The target was a SiaC family regulatory phosphoprotein domain-containing protein from unclassified Bacteroidota, or possibly one domain of it.

Target sequence: MENLIYKSTKSTPDINLDATNNLIEISGQSYPEDSTTFYQPVFSWIKEYLTQATSKVNVKFKLVYLNTSSSKCVMTILDMLEDAHAEGKEIVVNWHYDSENDAALESGEDFREDLDLNFNLVED

Starting nanobody, numbered sequentially along the chain: QVQLVESGGGSVQAGGSLRLSCAASGQTSSLKTMGWFRQAPGKEREGVAALRLGWGFTYYADSVKGRFTVSLDNAKNTVYLQMNSLKPEDTALYYCAARPRAYSDPLDPSTFAYWGQGTQVTVSA

Predicted complex (target, then binder):
């Protein structure tokens, strides 16, 4: 399957979805006017990738800011990963945050509380 | 390994309200979604409302949006369905259901693993 790569804009994050290297990377800021439309190709890619993945899946988030609708999109991604984990896929999520960004740390802690998958908080 | 017990069914006139309860017991820590389904005589079981446990996302069938509200009492492992502005077409056997999956279509009964016995709701004209 082809990789999905979006370069960040003022309101949208960098997206790097790489099936060959088993990488799902999302970083930057996210407050698009229509988060569902922006994230729909990301959802579709991840759904297809997880049906095929046989190796450890490495997921990296470094999200400086998320509006409410983007947070729901991130939760949707995390729930896809959670279900794949429950089916036996090996998945590691690394949630990166800068030490001065208390909001990013708190978001990562909140997401982690309701997941069984391997979810690490990583201070940069 | 999970037991679900519904209560709160009954008969009301059109325009009335009922509140259904579903108490979950057993290995409830594995559950990710709980939901309400209904089946009228001669019809297929259909999704009514569902809730992603923890984060609290709610889902509703179009036919009940604005009238029904699903909610959770975490301390009691109990999910509620508040049904307002009831119509005769809401008459059905209402089931509570639960599953260990978070993402799959939360109003599709085939994605649910555990089911209650059902509670009857009857709405007269």
């Amino acid at each position: 399957m082809e990789n999905l790569i979006y370069k960040s804009t003022k309101s949208t994050p960098d997206i790097n979805l790489d099936a060959t290297n088993n990488l799902i990377e999302i970083s930057g800021q996210s407050y698009p006017e229509d988060s569902t439309t922006f994230y729909q190709p990301v959802f579709s890619w991840i759904k297809e990738y997880l049906t095929q993945a046989t190796s450890k899946v490495n997921v990296k988030f470094k999200l400086v800011y998320l509006n409410t609708s983007s947070s729901k999109c991130v939760m949707t991604i995390l729930d896809m990963l959670e279900d794949a984990h429950a089916e036996g896929k090996e998945i590691v999520v690394n949630w990166h945050y800068d030490s001065e960004n208390d909001a990013a740390l708190e978001s990562g802690e909140d997401f982690r509380e309701d997941l069984d998958l391997n979810f690490n908080l990583v201070e940069d | 390994q999970v037991q679900l017990v519904e209560s709160g069914g009954g008969s009301v006139q059109a325009g009335g309200s009922l509140r259904l309860s579903c108490a979950a017991s057993g290995q409830t820590s594995s559950l990710k979604t709980m939901g309400w389904f209904r089946q009228a005589p001669g019809k297929e079981r259909e999704g009514v409302a569902a809730l992603r446990l923890g984060w609290g996302f709610t889902y509703y069938a179009d036919s009940v949006k604005g009238r029904f509200t699903v909610s959770l009492d975490n301390a009691k492992n109990t999910v509620y369905l508040q049904m307002n502005s009831l119509k005769p077409e809401d008459t059905a056997l209402y089931y509570c259901a639960a599953r260990p999956r978070a993402y799959s279509d939360p109003l599709d009964p085939s994605t649910f693993a555990y089911w209650g016995q059902g509670t009857q709701v009857t709405v007269s004209a």

All structures and changes in binding described here were predicted by computer rather than measured in the lab.

## Mutant 1: W55I + D105E

Predicted affinity was higher with W55I + D105E, which became the baseline. In the binder's CDR2 loop, W55 had lain across target M75, L78, D79, F111, D114 and L115, hydrogen-bonding to D114. The smaller isoleucine settled against target M75, D110, F111 and D114, bonding to D114 through its backbone.

The pose shifted too. Binder R52 gained contact with target M75 and a salt bridge to D114, binder K32 lost its salt bridges to E82 and D116, and binder A102 left D79. Position 105 in CDR3 had no lasting target contact before or after, so a better fit at 55 was the likelier cause, though the swaps came together.

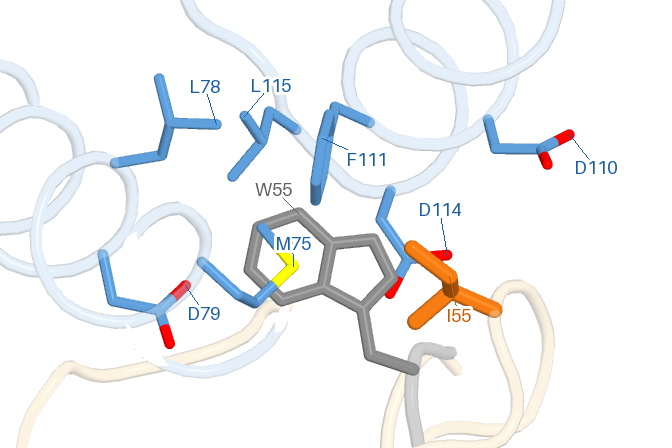
W55I, with the old side chain gray, the new one orange, and target residues including M75, F111 and D114 blue. These views use one predicted model apiece and draw its polar contacts as dashes; the text goes by what most predictions agree on, which may be fewer bonds.

## Mutant 2: R101K + S104G + T111E

The CDR3 swaps R101K + S104G + T111E came out ahead in the prediction and joined the baseline. R101 had formed a salt bridge with target D83 and a hydrogen bond to the E82 backbone, whereas lysine only grazed D83. Glycine gave up the contacts of S104 with target D79, M80 and D83. Binder position 111 stayed out of the interface.

Elsewhere, binder K32 regained its salt bridge to target E82 and moved its hydrogen bond from the backbone of E113 to that of D114. Binder Y59 met target K72, while I55 let go of target D114. The gains may have outweighed the losses, but no single swap could be credited.

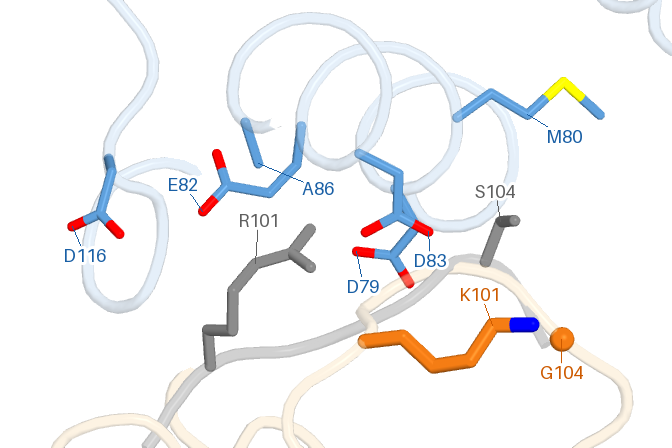
R101K + S104G beside target D79, M80, E82 and D83.

## Mutant 3: L53P + G54D

The calculation strongly disfavored L53P + G54D, and the baseline stood. Both CDR2 residues had only brushed target D114, with G54 also near E113. The mutant could not be placed reliably, so its contacts were unknown. Proline may have distorted the loop, and aspartate would have brought negative charge toward an acidic patch.

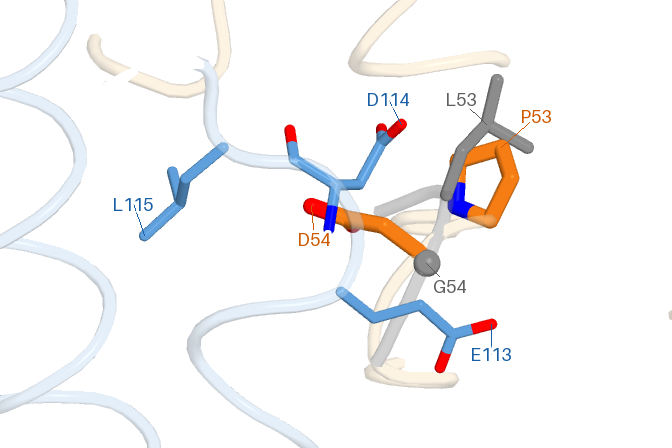
L53P + G54D laid onto the baseline pose, near target E113, D114 and L115.

## Mutant 4: L53T + I55V + T58F

L53T + I55V + T58F fell far behind in the prediction and was dropped. Binder L53 had skimmed target D114, I55 had rested on target M75, D110 and F111, and the T58 backbone had bonded to target K72. No dependable complex emerged. Valine may have underfilled the hydrophobic patch, or the other swaps may have displaced the loop.

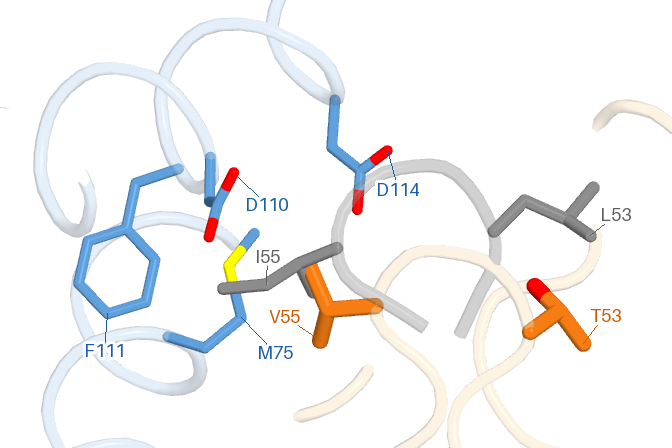
L53T + I55V with target M75, D110, F111 and D114.

## Mutant 5: T33S

T33S left predicted affinity about the same and was not kept. Neither side chain at this CDR1 position held a steady contact with the target, so threonine's extra methyl group apparently mattered little.

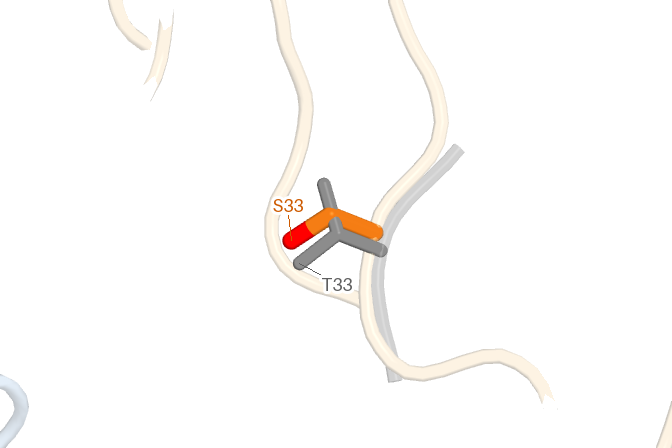
T33S, with no target residue close enough to draw.

## Mutant 6: G54D + T58V + Y59S

With G54D + T58V + Y59S, predicted affinity was much lower, so the baseline stayed. The binding mode became uncertain. Aspartate again replaced a glycine lying near target E113 and D114, and serine removed the ring that had leaned on target K72. Binder T58 had bonded to K72 through its backbone, so any harm from valine was probably indirect.

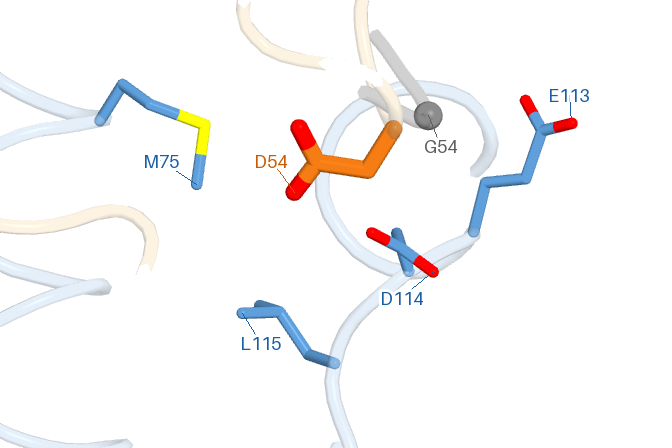
G54D laid onto the baseline pose, near target M75, E113 and D114.

## Mutant 7: L53I + G54Q + T58P

L53I + G54Q + T58P was heavily disfavored by the calculation and set aside. It gave no trustworthy pose despite adding no charge. Glutamine may have crowded target E113 and D114 or strained a turn suited to glycine. Proline, rigid and lacking an amide hydrogen, could also have upset the backbone bond to target K72.

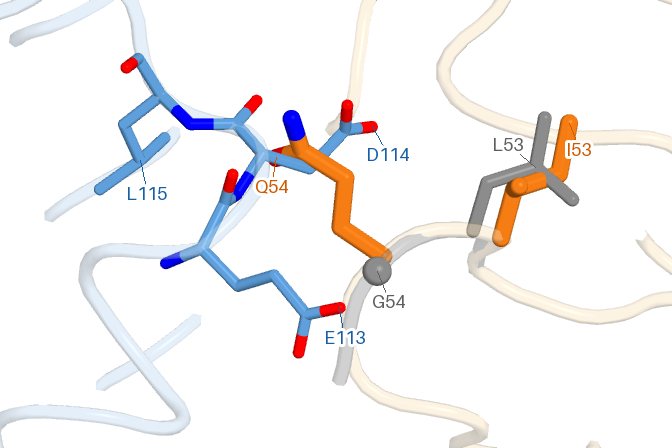
L53I + G54Q overlaid on the baseline pose, beside target E113, D114 and L115.

## Mutant 8: L53F + F57M + Y59R

The prediction put L53F + F57M + Y59R far behind the baseline, which remained. Binder F57 had covered target S71, K72, M75 and F111, and Y59 had also lain against K72. The mutant's placement was unresolved. Losing both rings, setting a positive arginine near that lysine and adding bulk at 53 could each have contributed.

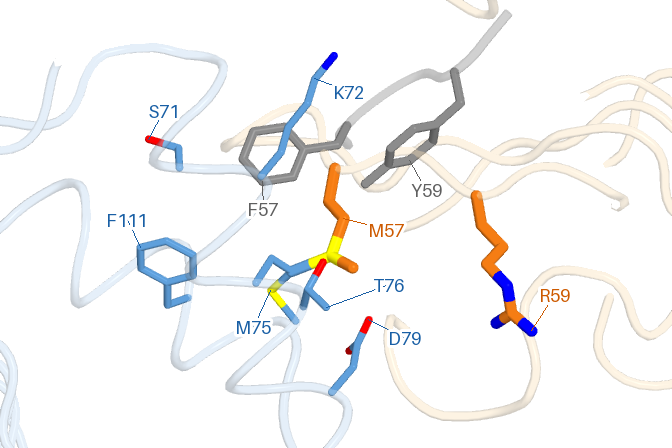
F57M + Y59R with target S71, K72, M75 and F111.

## Mutant 9: R52Y + Y59E

Predicted affinity was far lower for R52Y + Y59E, and neither swap was kept. Binder R52 had formed salt bridges with target D79 and D114, which neutral tyrosine could not replace. Glutamate at 59 might in principle have paired with target K72, but there was no reliable structure to show it.

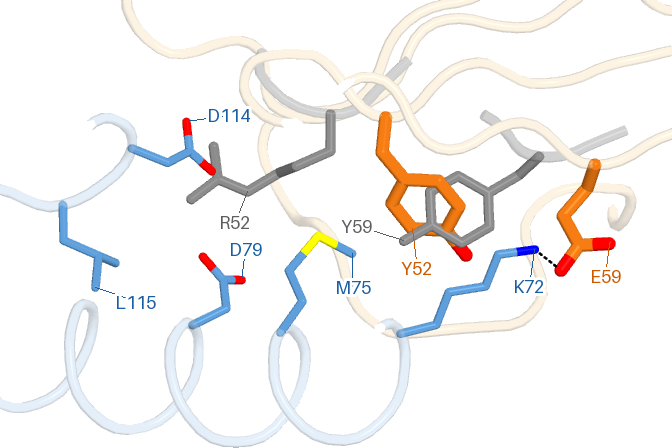
R52Y + Y59E with target K72, D79 and D114.

## Mutant 10: I55L

I55L alone was strongly disfavored by the calculation, so isoleucine stayed. It had fitted against target M75, D110 and F111, yet leucine, of the same size and similar hydrophobicity, gave no convincing complex. This pointed to shape: isoleucine's branch next to the backbone may have suited both the patch and the loop.

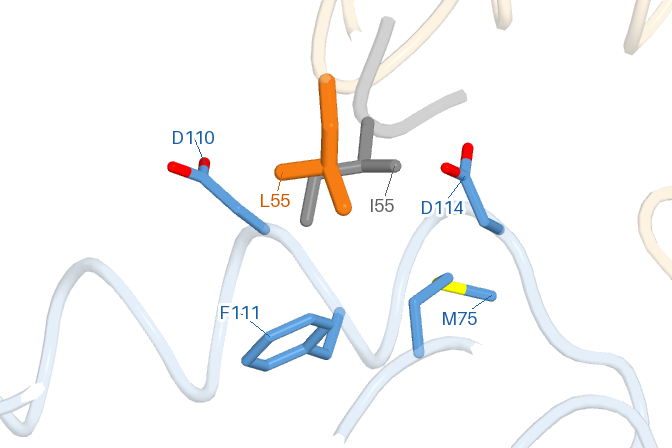
I55L with target M75, D110, F111 and D114.

## Mutant 11: I55W

The reversion I55W came out far behind in the prediction and was discarded. Trading isoleucine's compact contact with target M75, D110 and F111 for a large ring system left the pose in doubt. This isolated the value of I55 in the baseline. Tryptophan had been accommodated in the starting design, so its cost probably depended on the other swaps already made.

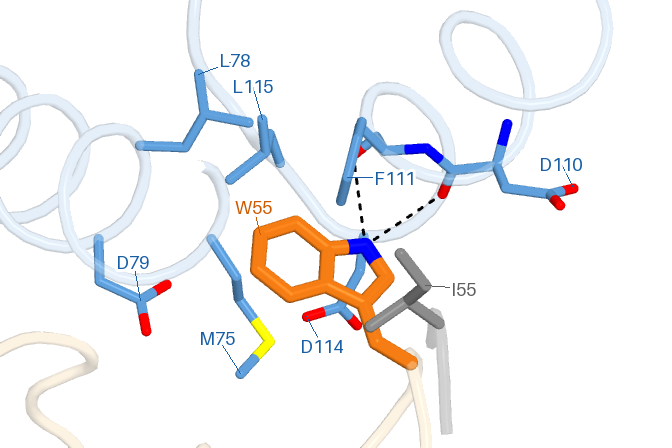
I55W among target M75, L78, D110, F111 and D114.

## Mutant 12: Y59E + Y103L

Y59E + Y103L had much lower predicted affinity and left the baseline unchanged. In CDR3, Y103 had spread over target T76, D79 and M80 while its backbone bonded to D83. No clear binding mode remained. Leucine may have covered this helical surface poorly, but binder Y59 lost its ring beside target K72 at the same time.

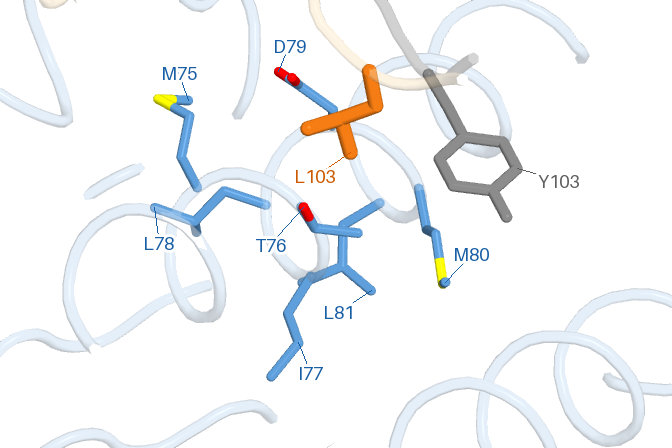
Y103L laid onto the baseline pose, near target T76, D79 and M80.

## Mutant 13: P100T

The calculation favored P100T, and it entered the baseline. Neither proline nor threonine at this CDR3 position made sustained contact with the target, so contacts did not explain the gain. Releasing proline's backbone constraint may have helped seat nearby binder A102 and Y103.

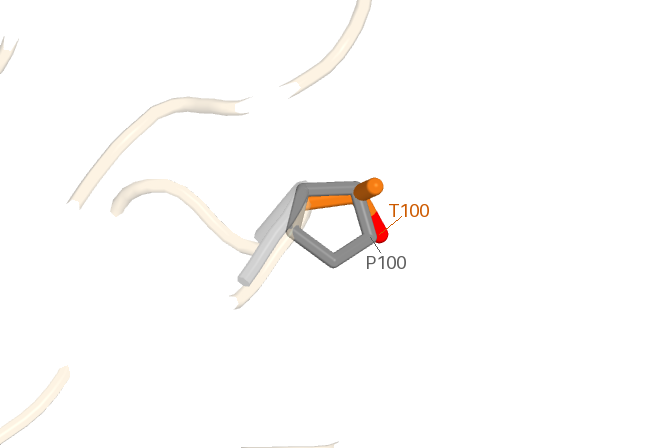
P100T, with no target residue near enough to show.

## Mutant 14: I55W + F112Y

I55W + F112Y finished far behind the new baseline in the prediction and was dropped. Binder I55 had still touched target M75, D110 and F111, while binder F112 had no stable target partner. The mutant could not be positioned with confidence. Tryptophan was the likelier culprit, having done similar harm alone.

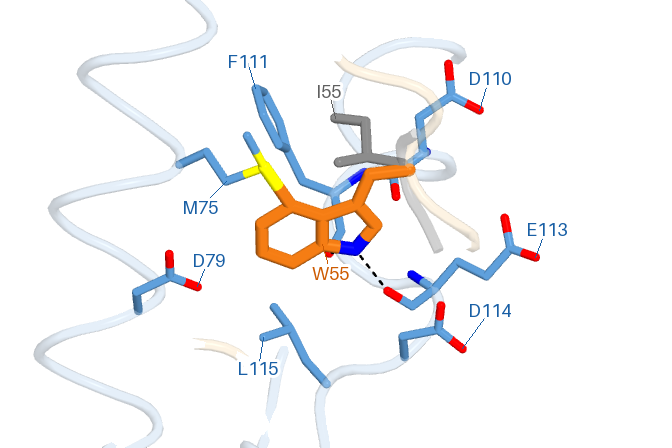
I55W beside target M75, D110, F111 and D114.

## Mutant 15: R52H + G54Y

For R52H + G54Y, predicted affinity was sharply lower, and the baseline held. No credible pose was found. Histidine, shorter than arginine and mostly neutral, was unlikely to bridge target D79 and D114. Tyrosine also added bulk where glycine had passed close to target E113 and D114.

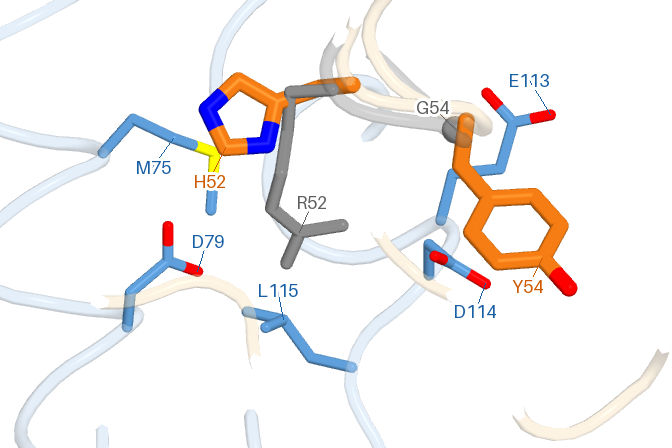
R52H + G54Y overlaid on the baseline pose, near target D79, E113 and D114.

## Mutant 16: R52Y + A102G

R52Y + A102G was greatly disfavored by the calculation and not carried forward. Tyrosine again removed the charge facing target D79 and D114. Binder A102 had nestled against target D79 and E82 with a backbone bond to D83, and glycine may have loosened that stretch. The complex was too uncertain to show either effect.

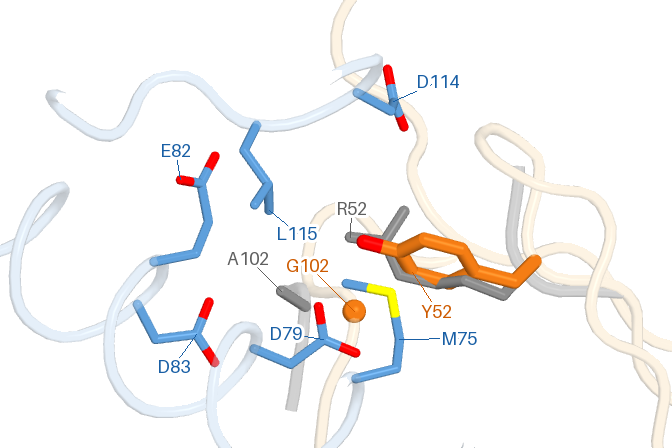
R52Y + A102G laid onto the baseline pose, near target D79, E82, D83 and D114.

## The final design

The best design was mutant 13, carrying W55I + P100T + R101K + S104G + D105E + T111E. Its predicted affinity was far higher than that of the start, and its interface was modelled with confidence.

Final sequence: QVQLVESGGGSVQAGGSLRLSCAASGQTSSLKTMGWFRQAPGKEREGVAALRLGIGFTYYADSVKGRFTVSLDNAKNTVYLQMNSLKPEDTALYYCAARTKAYGEPLDPSEFAYWGQGTQVTVSA

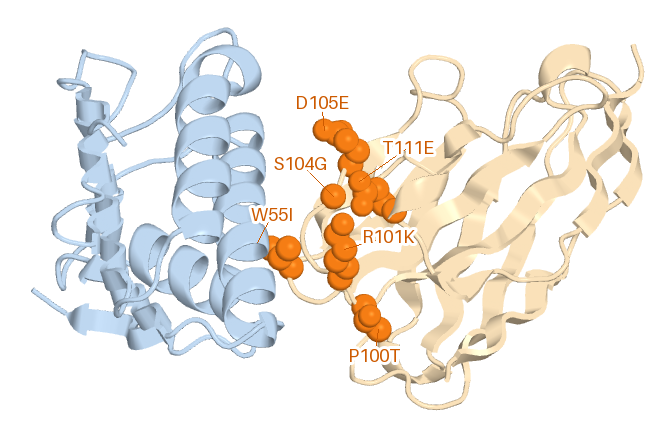
The final complex, with the target pale blue, the binder pale orange, and side chains that differ from the start as orange spheres.

The predictions favored a binder that met this acidic surface with well-placed positive charges: R52 between target D79 and D114, and K32 at target E82. Over target M75 and F111 they favored isoleucine specifically at binder position 55, alongside aromatic F57. The binder's Y59 ring and T58 backbone held target K72. In CDR3, small A102 and aromatic Y103 lay along the target helix around D79, both bonding to D83 through their backbones. Threonine was preferred to proline at binder position 100.

The clearest things to avoid were leucine and tryptophan at 55. The calculation also disfavored mutants that removed the binder's R52 charge, gave G54 a side chain, altered L53, T58 or A102, or took the rings from 57, 59 or 103. Those swaps always came in combination, so their individual costs remained uncertain.